# Designing a minibinder against an HxlR family regulator

The target is a DNA-binding transcriptional regulator of the HxlR family, from Actinomycetota.

Target sequence: MTHATGPGSYTGYCPQVQFAAELIGRRWTAAIIGVLTDLGHARFKDIRCRVPGLSDRLLADRLEELEGIGVVAQCPDAIGYSITEKGRELGPILCQLAAWSDRWSTELGDRPGRRAS

Starting minibinder sequence: NPNLEQRRPRQYIDKNGKVKDVLIQIAYDKETKKYDVETVGLDDDIPEDIELTEEEYKALLAQ

The predicted pose of the binder on its target:
């Protein structure tokens, strides 16, 4: 975690940015964070219903991973998952990524990854 | 937290003898003195919730 504060910040490679990008860029992670940010707290099946195409096994794996790094948490008194303060900080970042993508989508034209998926 | 320890995949043998992975989430409600339980089948080719009786649920947790 500690490699990014120095020379990497302005040379194009920053290990902290790389780690965060690979985390939020893992398939379905951004969607799960978005759903939980919107709902605050949700049961497993409530999350599943809001992300069509996400398998139950992959959702379980992603939630376990996100819980392990403190982005989501399980409440001891209620079934389900909540977004943490750390996780809520990712929400605005994901919104800016979405806004950038929407602004450039016409000039980006065909995005083969979307069409092929 | 005992509720969190019970929130990981476990194996369940269905009525056809097939082994399935399930996620069981449970929270104790002190007002009703009952458990609130959600079970989810994790196999992609069978994307439906599994309904368990209280006895089946206890049998899985004893494993």

Every structure and every effect on binding described here is a computed prediction, not a measurement.

## The binder strands facing target I79

Round 1 makes two swaps in the starting binder, K to W at position 20 and Q to D at position 25. K20, on strand 3, has no lasting contact with the target. Q25, on strand 4, hydrogen-bonds to target Q74 and Y81 and rests against I79 and Y81.

The pair leaves the binder's predicted hold on the target far tighter, and this design becomes the current lead. W20 makes no lasting contact either, while D25 stays against target I79 and hydrogen-bonds to the backbone of G80. The pose shifts: binder Q6 takes over from R7 at target Q74 and C75, and binder L4 moves from target Q74 to D77. A short carboxylate is a good partner for a backbone NH, which may explain the gain, but this round cannot divide the credit between the swaps.

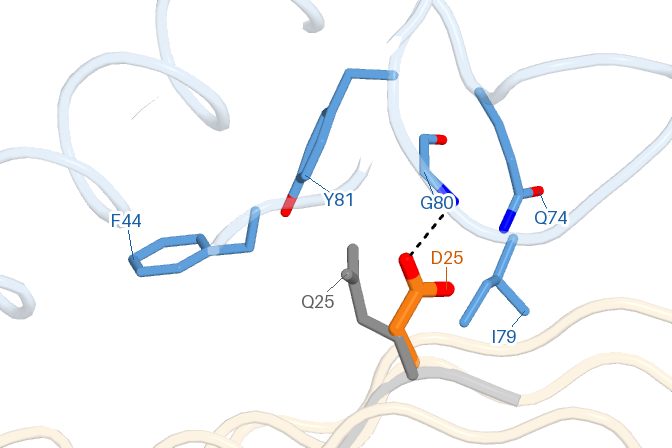
Q to D at position 25, with the old side chain in gray, the new one in orange, and target F44, Q74, I79, G80 and Y81 in blue. Throughout, dashed lines are the polar contacts of just the one model drawn; the text counts only contacts that most of the models share.

Round 2 swaps D to E at position 36, on strand 5. Binder D36 forms a salt bridge with target R43 and lies against I79.

This swap is expected to weaken the complex greatly, so the current lead stands. E36 loses the salt bridge and only grazes target I79, and binder Q6 lets go of target Q74 and C75. The charge is the same, so the likely trouble is length: an extra methylene can carry a carboxylate out of line with its partner.

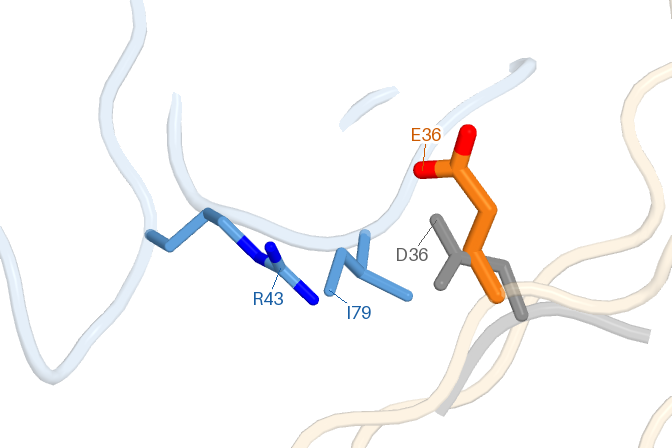
D to E at position 36, beside target R43 and I79.

## The binder's N-terminus and first strand

Round 3 swaps P to I at position 9, on strand 1. The proline has no persistent contact with the target.

With this swap, the complex is predicted to form more readily, and I9 joins W20 and D25 in the current lead. I9 has no persistent target contact either, and a hydrogen bond from the backbone of binder T39 to target K45 disappears, so the contacts do not explain the gain. One possibility is that isoleucine, which favors strands and has the backbone NH that proline lacks, steadies strand 1.

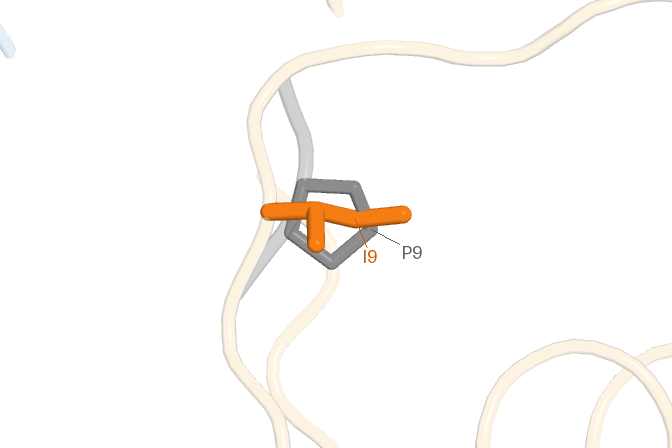
P to I at position 9, with no target residue near enough to draw.

Round 4 combines N to P at position 1 with I to V at position 13. N1, in the terminal loop, brushes target P76 and D77, while I13, on strand 2, has no regular target partner.

Predicted binding moves downward, and neither swap is kept. P1 sits more fully against target P76 and D77, V13 gains no partner, and the backbone of binder T39 regains its bond to target K45. Added contact evidently need not improve a design, although either swap could be responsible for the decline.

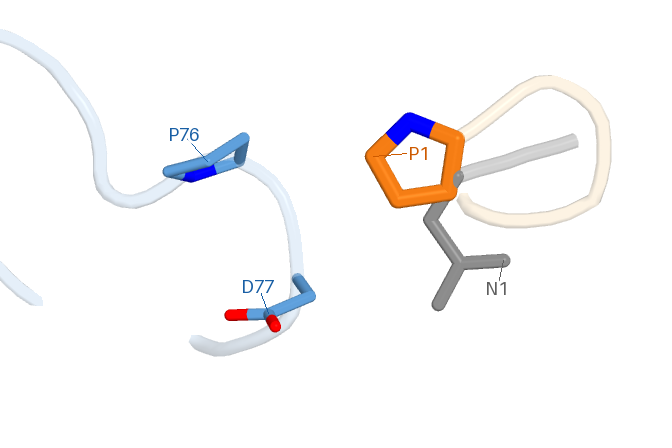
N to P at position 1, next to target P76 and D77.

Round 5 swaps Q to M at position 6, on strand 1. Q6 lies against target Q74 and hydrogen-bonds to the backbone of C75 and A78.

Taken alone, this variant is predicted to bind less tightly than the current lead, and it is set aside. M6 touches target Q74 and P76 but makes neither hydrogen bond. Methionine has roughly the reach of glutamine without its amide, which suggests that this stretch of target backbone prefers a polar partner.

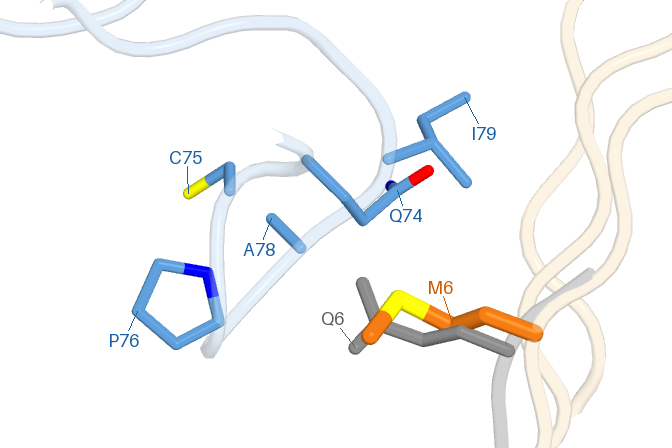
Q to M at position 6, among target Q74, C75, P76, A78 and I79.

## The patch around target F44

Round 6 swaps V to A at position 40, on strand 5. V40 nestles against target F44, K45 and D56, all in helices.

The prediction marks this swap as strongly affinity-reducing, so valine stays. A40 reaches only target F44. The two methyl groups of valine probably fill the space between the aromatic ring and the neighboring side chains, and alanine is too small to do so.

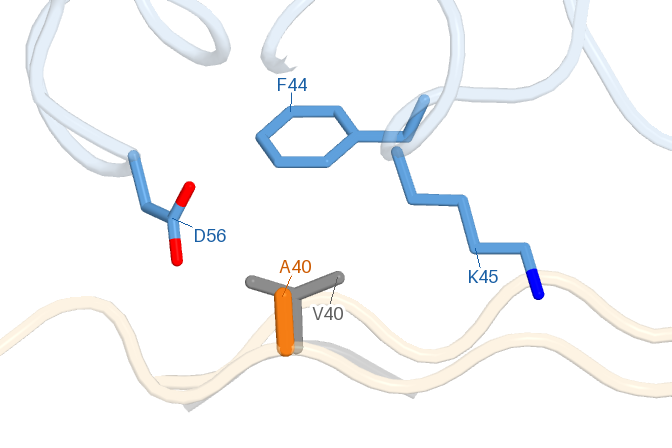
V to A at position 40, with target F44, K45 and D56.

## Along target Q74 to A78

Round 7 makes two swaps on strand 1, Q to F at position 6 and R to Y at position 10. Q6 contacts target Q74 and the backbone of C75 and A78. R10 forms salt bridges with target D61 and E64, though it also lies near the positive charge of target R57.

Together they leave the modelled hold looser, and both are dropped. F6 rests on target Q74, P76 and A78 without hydrogen bonds, and Y10 merely skims target Y81. New hydrogen bonds from binder R8 to target Q74 and from the binder T39 backbone to target K45 do not compensate. Trading polar partners for aromatic bulk probably costs the design, but each swap's share is unknown.

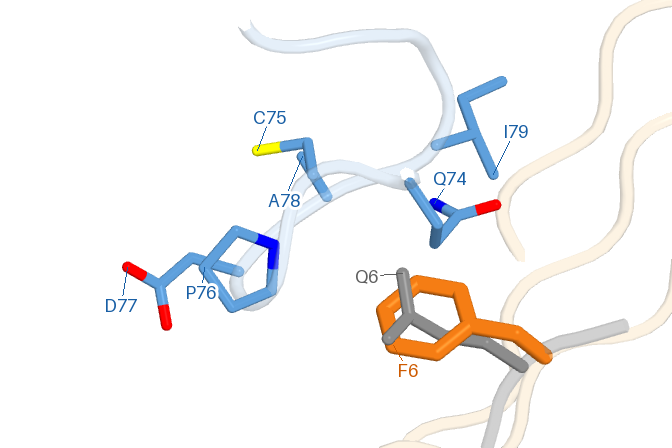
Q to F at position 6, alongside target Q74 through I79.

Round 8 tries N to P at position 1 by itself. The asparagine has only light contact with target P76 and D77.

The swap is expected to weaken the complex, and the current lead keeps N1. This time P1 settles against target D77 alone. Proline could therefore account for the decline in round 4 without any help from position 13, though the contacts do not reveal why it is unfavorable.

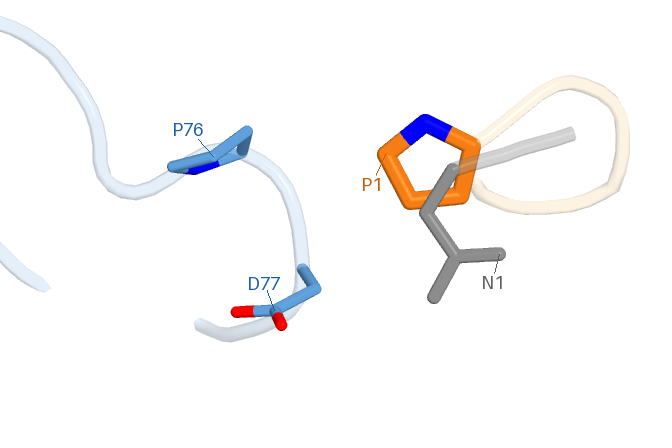
N to P at position 1 as a single swap, with target P76 and D77.

## Target R57 and R43

Round 9 swaps D to E at position 21, in a binder loop. D21 forms a salt bridge with target R57.

After this swap, the complex is predicted to form far less readily, so aspartate is retained. E21 still pairs with target R57, and the binder T39 backbone bonds to target K45 again. These contacts do not account for so large a loss. The longer, more flexible side chain may pay more to hold the same bridge, a reminder that a conservative swap need not be a mild one.

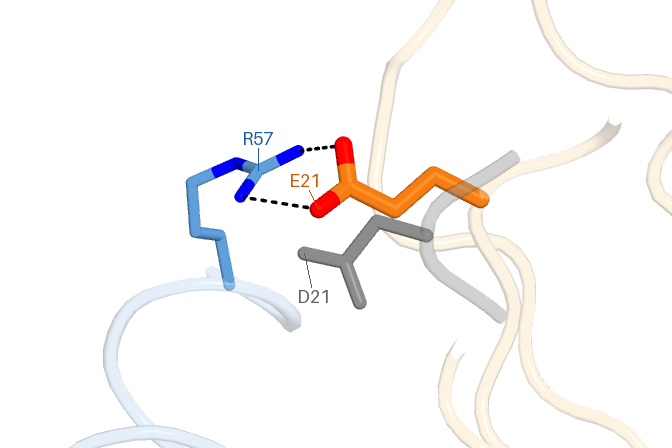
D to E at position 21, with target R57.

Round 10 swaps V to A at position 37, on strand 5. V37 makes only glancing contact with target R43 and I79.

The direction of predicted binding is downward, and the swap is discarded. A37 keeps the same faint contacts, so the interface offers no clear cause. Valine favors strands more than alanine does, and it may help position its binder neighbors D36 and E38.

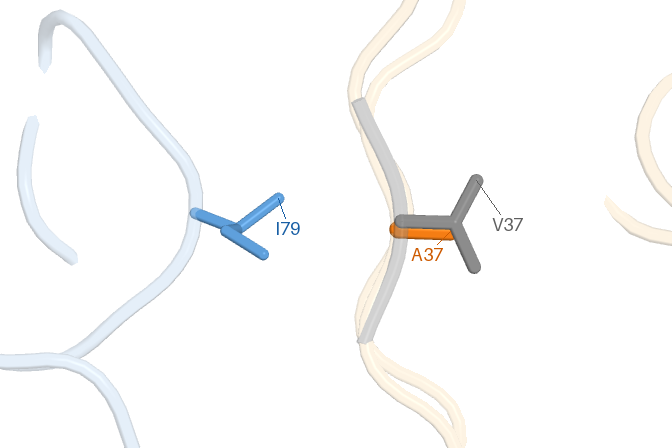
V to A at position 37, near target I79.

## Light contacts at target P76, D77 and K45

Round 11 pairs N to P at position 1 with T to I at position 39. N1 grazes target P76 and D77, and T39, on strand 5, just reaches target K45.

This variant is expected to bind less tightly than the current lead and is not carried forward. P1 now has no stable target contact, I39 still just reaches K45, and binder R10 is no longer close to the like charge of target R57. Because proline is already unfavorable alone, the round says little about isoleucine at position 39 except that it does not rescue the design.

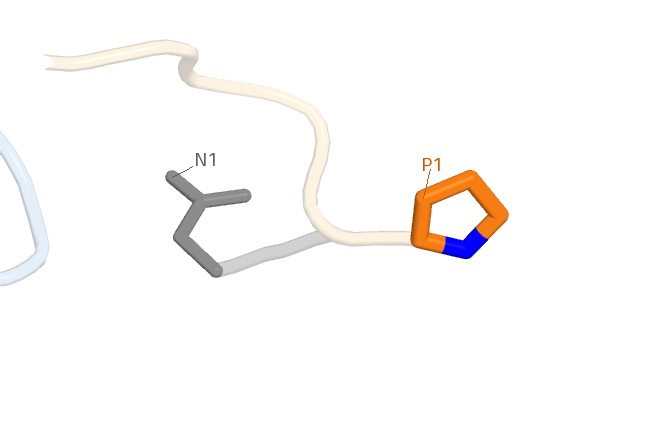
N to P at position 1, with the old binder laid onto the new pose and no target residue near enough to draw.

## Around target Q74, I79 and G80

Round 12 swaps R to F at position 8 and D to F at position 25. R8, on strand 1, forms a salt bridge with target E67, lies against Q74 and Y81, and hydrogen-bonds to the backbone of G80. D25 also bonds to that residue's backbone and touches target I79.

The pair is computed to be strongly affinity-reducing, and the current lead is unchanged. The variant cannot be placed reliably on the target, so no new contacts can be described. Phenylalanine side chains can supply neither the salt bridge nor the hydrogen bonds, which is a plausible cause, though the two effects cannot be separated.

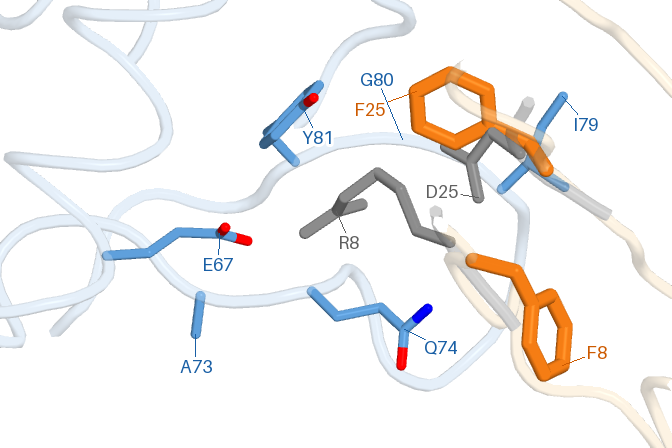
R to F at position 8 and D to F at position 25, with the variant laid onto the earlier design's pose beside target E67, A73, Q74, I79, G80 and Y81.

Round 13 combines Q to Y at position 6 with D to N at position 36. Q6 touches target Q74 and bonds to the backbone of C75 and A78, while D36 pairs with target R43 and leans on I79.

These swaps leave the predicted hold far looser, and neither is adopted. Y6 lies against target Q74 and A78 and bonds to the backbone of C75 and P76. N36 keeps target I79 but has no salt bridge. Among other shifts, binder N1 and R8 gain hydrogen bonds and binder D25 loses contact with target I79. As in round 2, losing the bridge to R43 accompanies a large decline, which suggests that it matters, although Y6 may contribute.

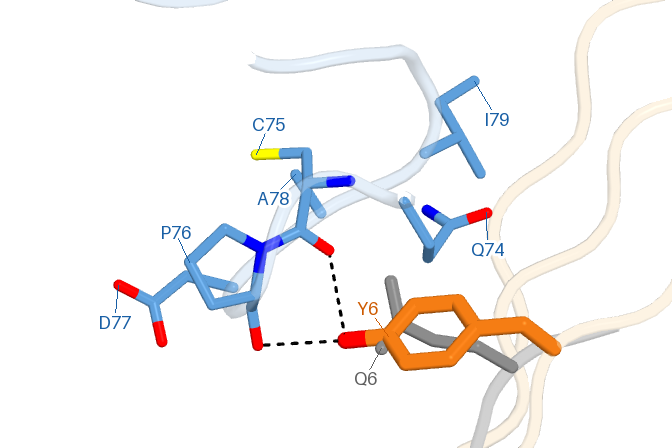
Q to Y at position 6, with target Q74 through I79.

Round 14 swaps R to V at position 8. The arginine spans target E67, Q74, Y81 and the backbone of G80.

Valine is expected to weaken the complex, so R8 remains. V8 has no sustained target contact, and binder R10 loses both its bridge to target D61 and its closeness to target R57. A short, uncharged side chain presumably cannot replace one that offers a long surface for packing and a charged, hydrogen-bonding tip.

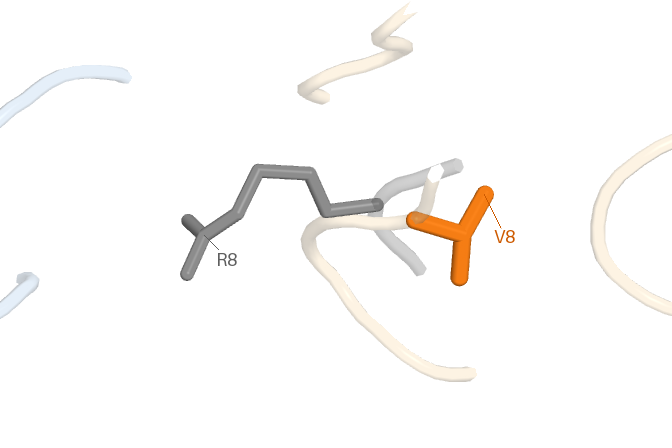
R to V at position 8, with the old binder laid onto the new pose and no target residue close enough to show.

Round 15 swaps D to S at position 25. D25 rests on target I79 and hydrogen-bonds to the backbone of G80.

With serine, the complex is predicted to form far less readily, and D25 is kept. S25 still touches target I79 but loses the bond to G80. Binder R8 also loses its bond to that backbone, as does binder Q6 to the backbone of target A78. This single swap suggests that aspartate anchors a wider polar network, which the shorter, neutral serine cannot hold together.

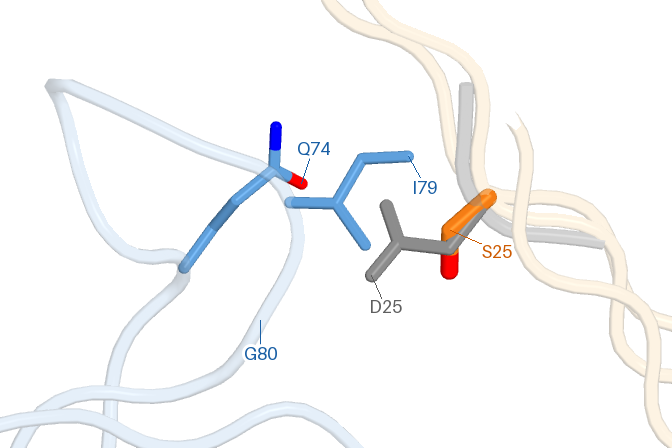
D to S at position 25, with target Q74, I79 and G80.

Round 16 swaps R to S at position 8, again replacing the arginine that contacts target E67, Q74, G80 and Y81.

Predicted binding moves sharply downward, and the swap is rejected. S8 makes no lasting contact, binder R10 loses target D61, and binder L4 loses target D77. Binder R7 takes up E67, Q74 and Y81 on the target, but it does not replace the bond to G80. Serine may fare worse than valine because it also supports a strand less well.

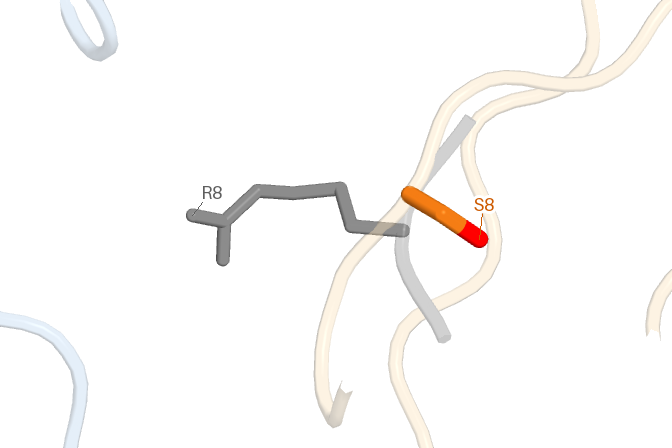
R to S at position 8, with the old binder laid onto the new pose and no target residue within drawing range.

## The whole interface

The best design is the one from round 3, carrying P to I at position 9, K to W at position 20 and Q to D at position 25. It is predicted to bind far better than the start, and its interface is modelled with confidence.

Final sequence: NPNLEQRRIRQYIDKNGKVWDVLIDIAYDKETKKYDVETVGLDDDIPEDIELTEEEYKALLAQ

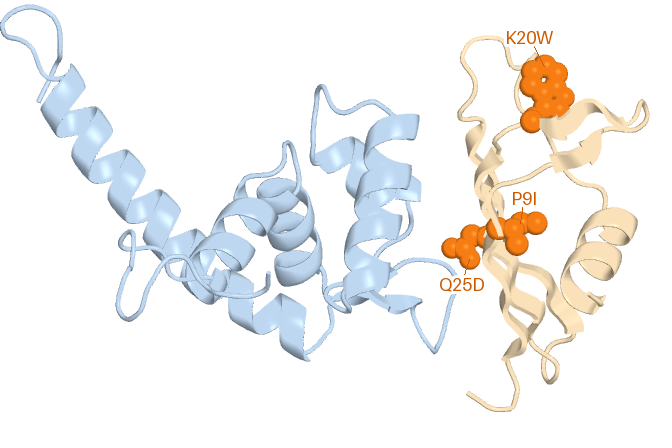
The whole final complex, with the target in pale blue, the binder in pale orange, and the side chains that differ from the start as orange spheres.

The predictions favor a binder that offers polar side chains to the target's backbone: glutamine at position 6 for C75 and A78, and both arginine at 8 and aspartate at 25 for G80. They also favor matched charges. Binder R8 meets target E67, binder R10 meets target D61 and E64, and aspartates at binder positions 21 and 36 meet target R57 and R43, respectively.

At target F44, valine at binder position 40 is strongly preferred to alanine. Binder L23 and E38 also cover this patch, while binder L4, L42 and D43 contact the target elsewhere, though none of these is varied. Isoleucine at 9 and valine at 37 are favored despite little or no contact, perhaps for supporting their strands. The contribution of W20 is never isolated.

The predictions argue against lengthening binder D21 or D36, shrinking R8, D25 or V40, trading the hydrogen bonds of Q6 for hydrophobic contact, and placing proline at position 1. On this target, a side chain's reach appears to matter along with its charge.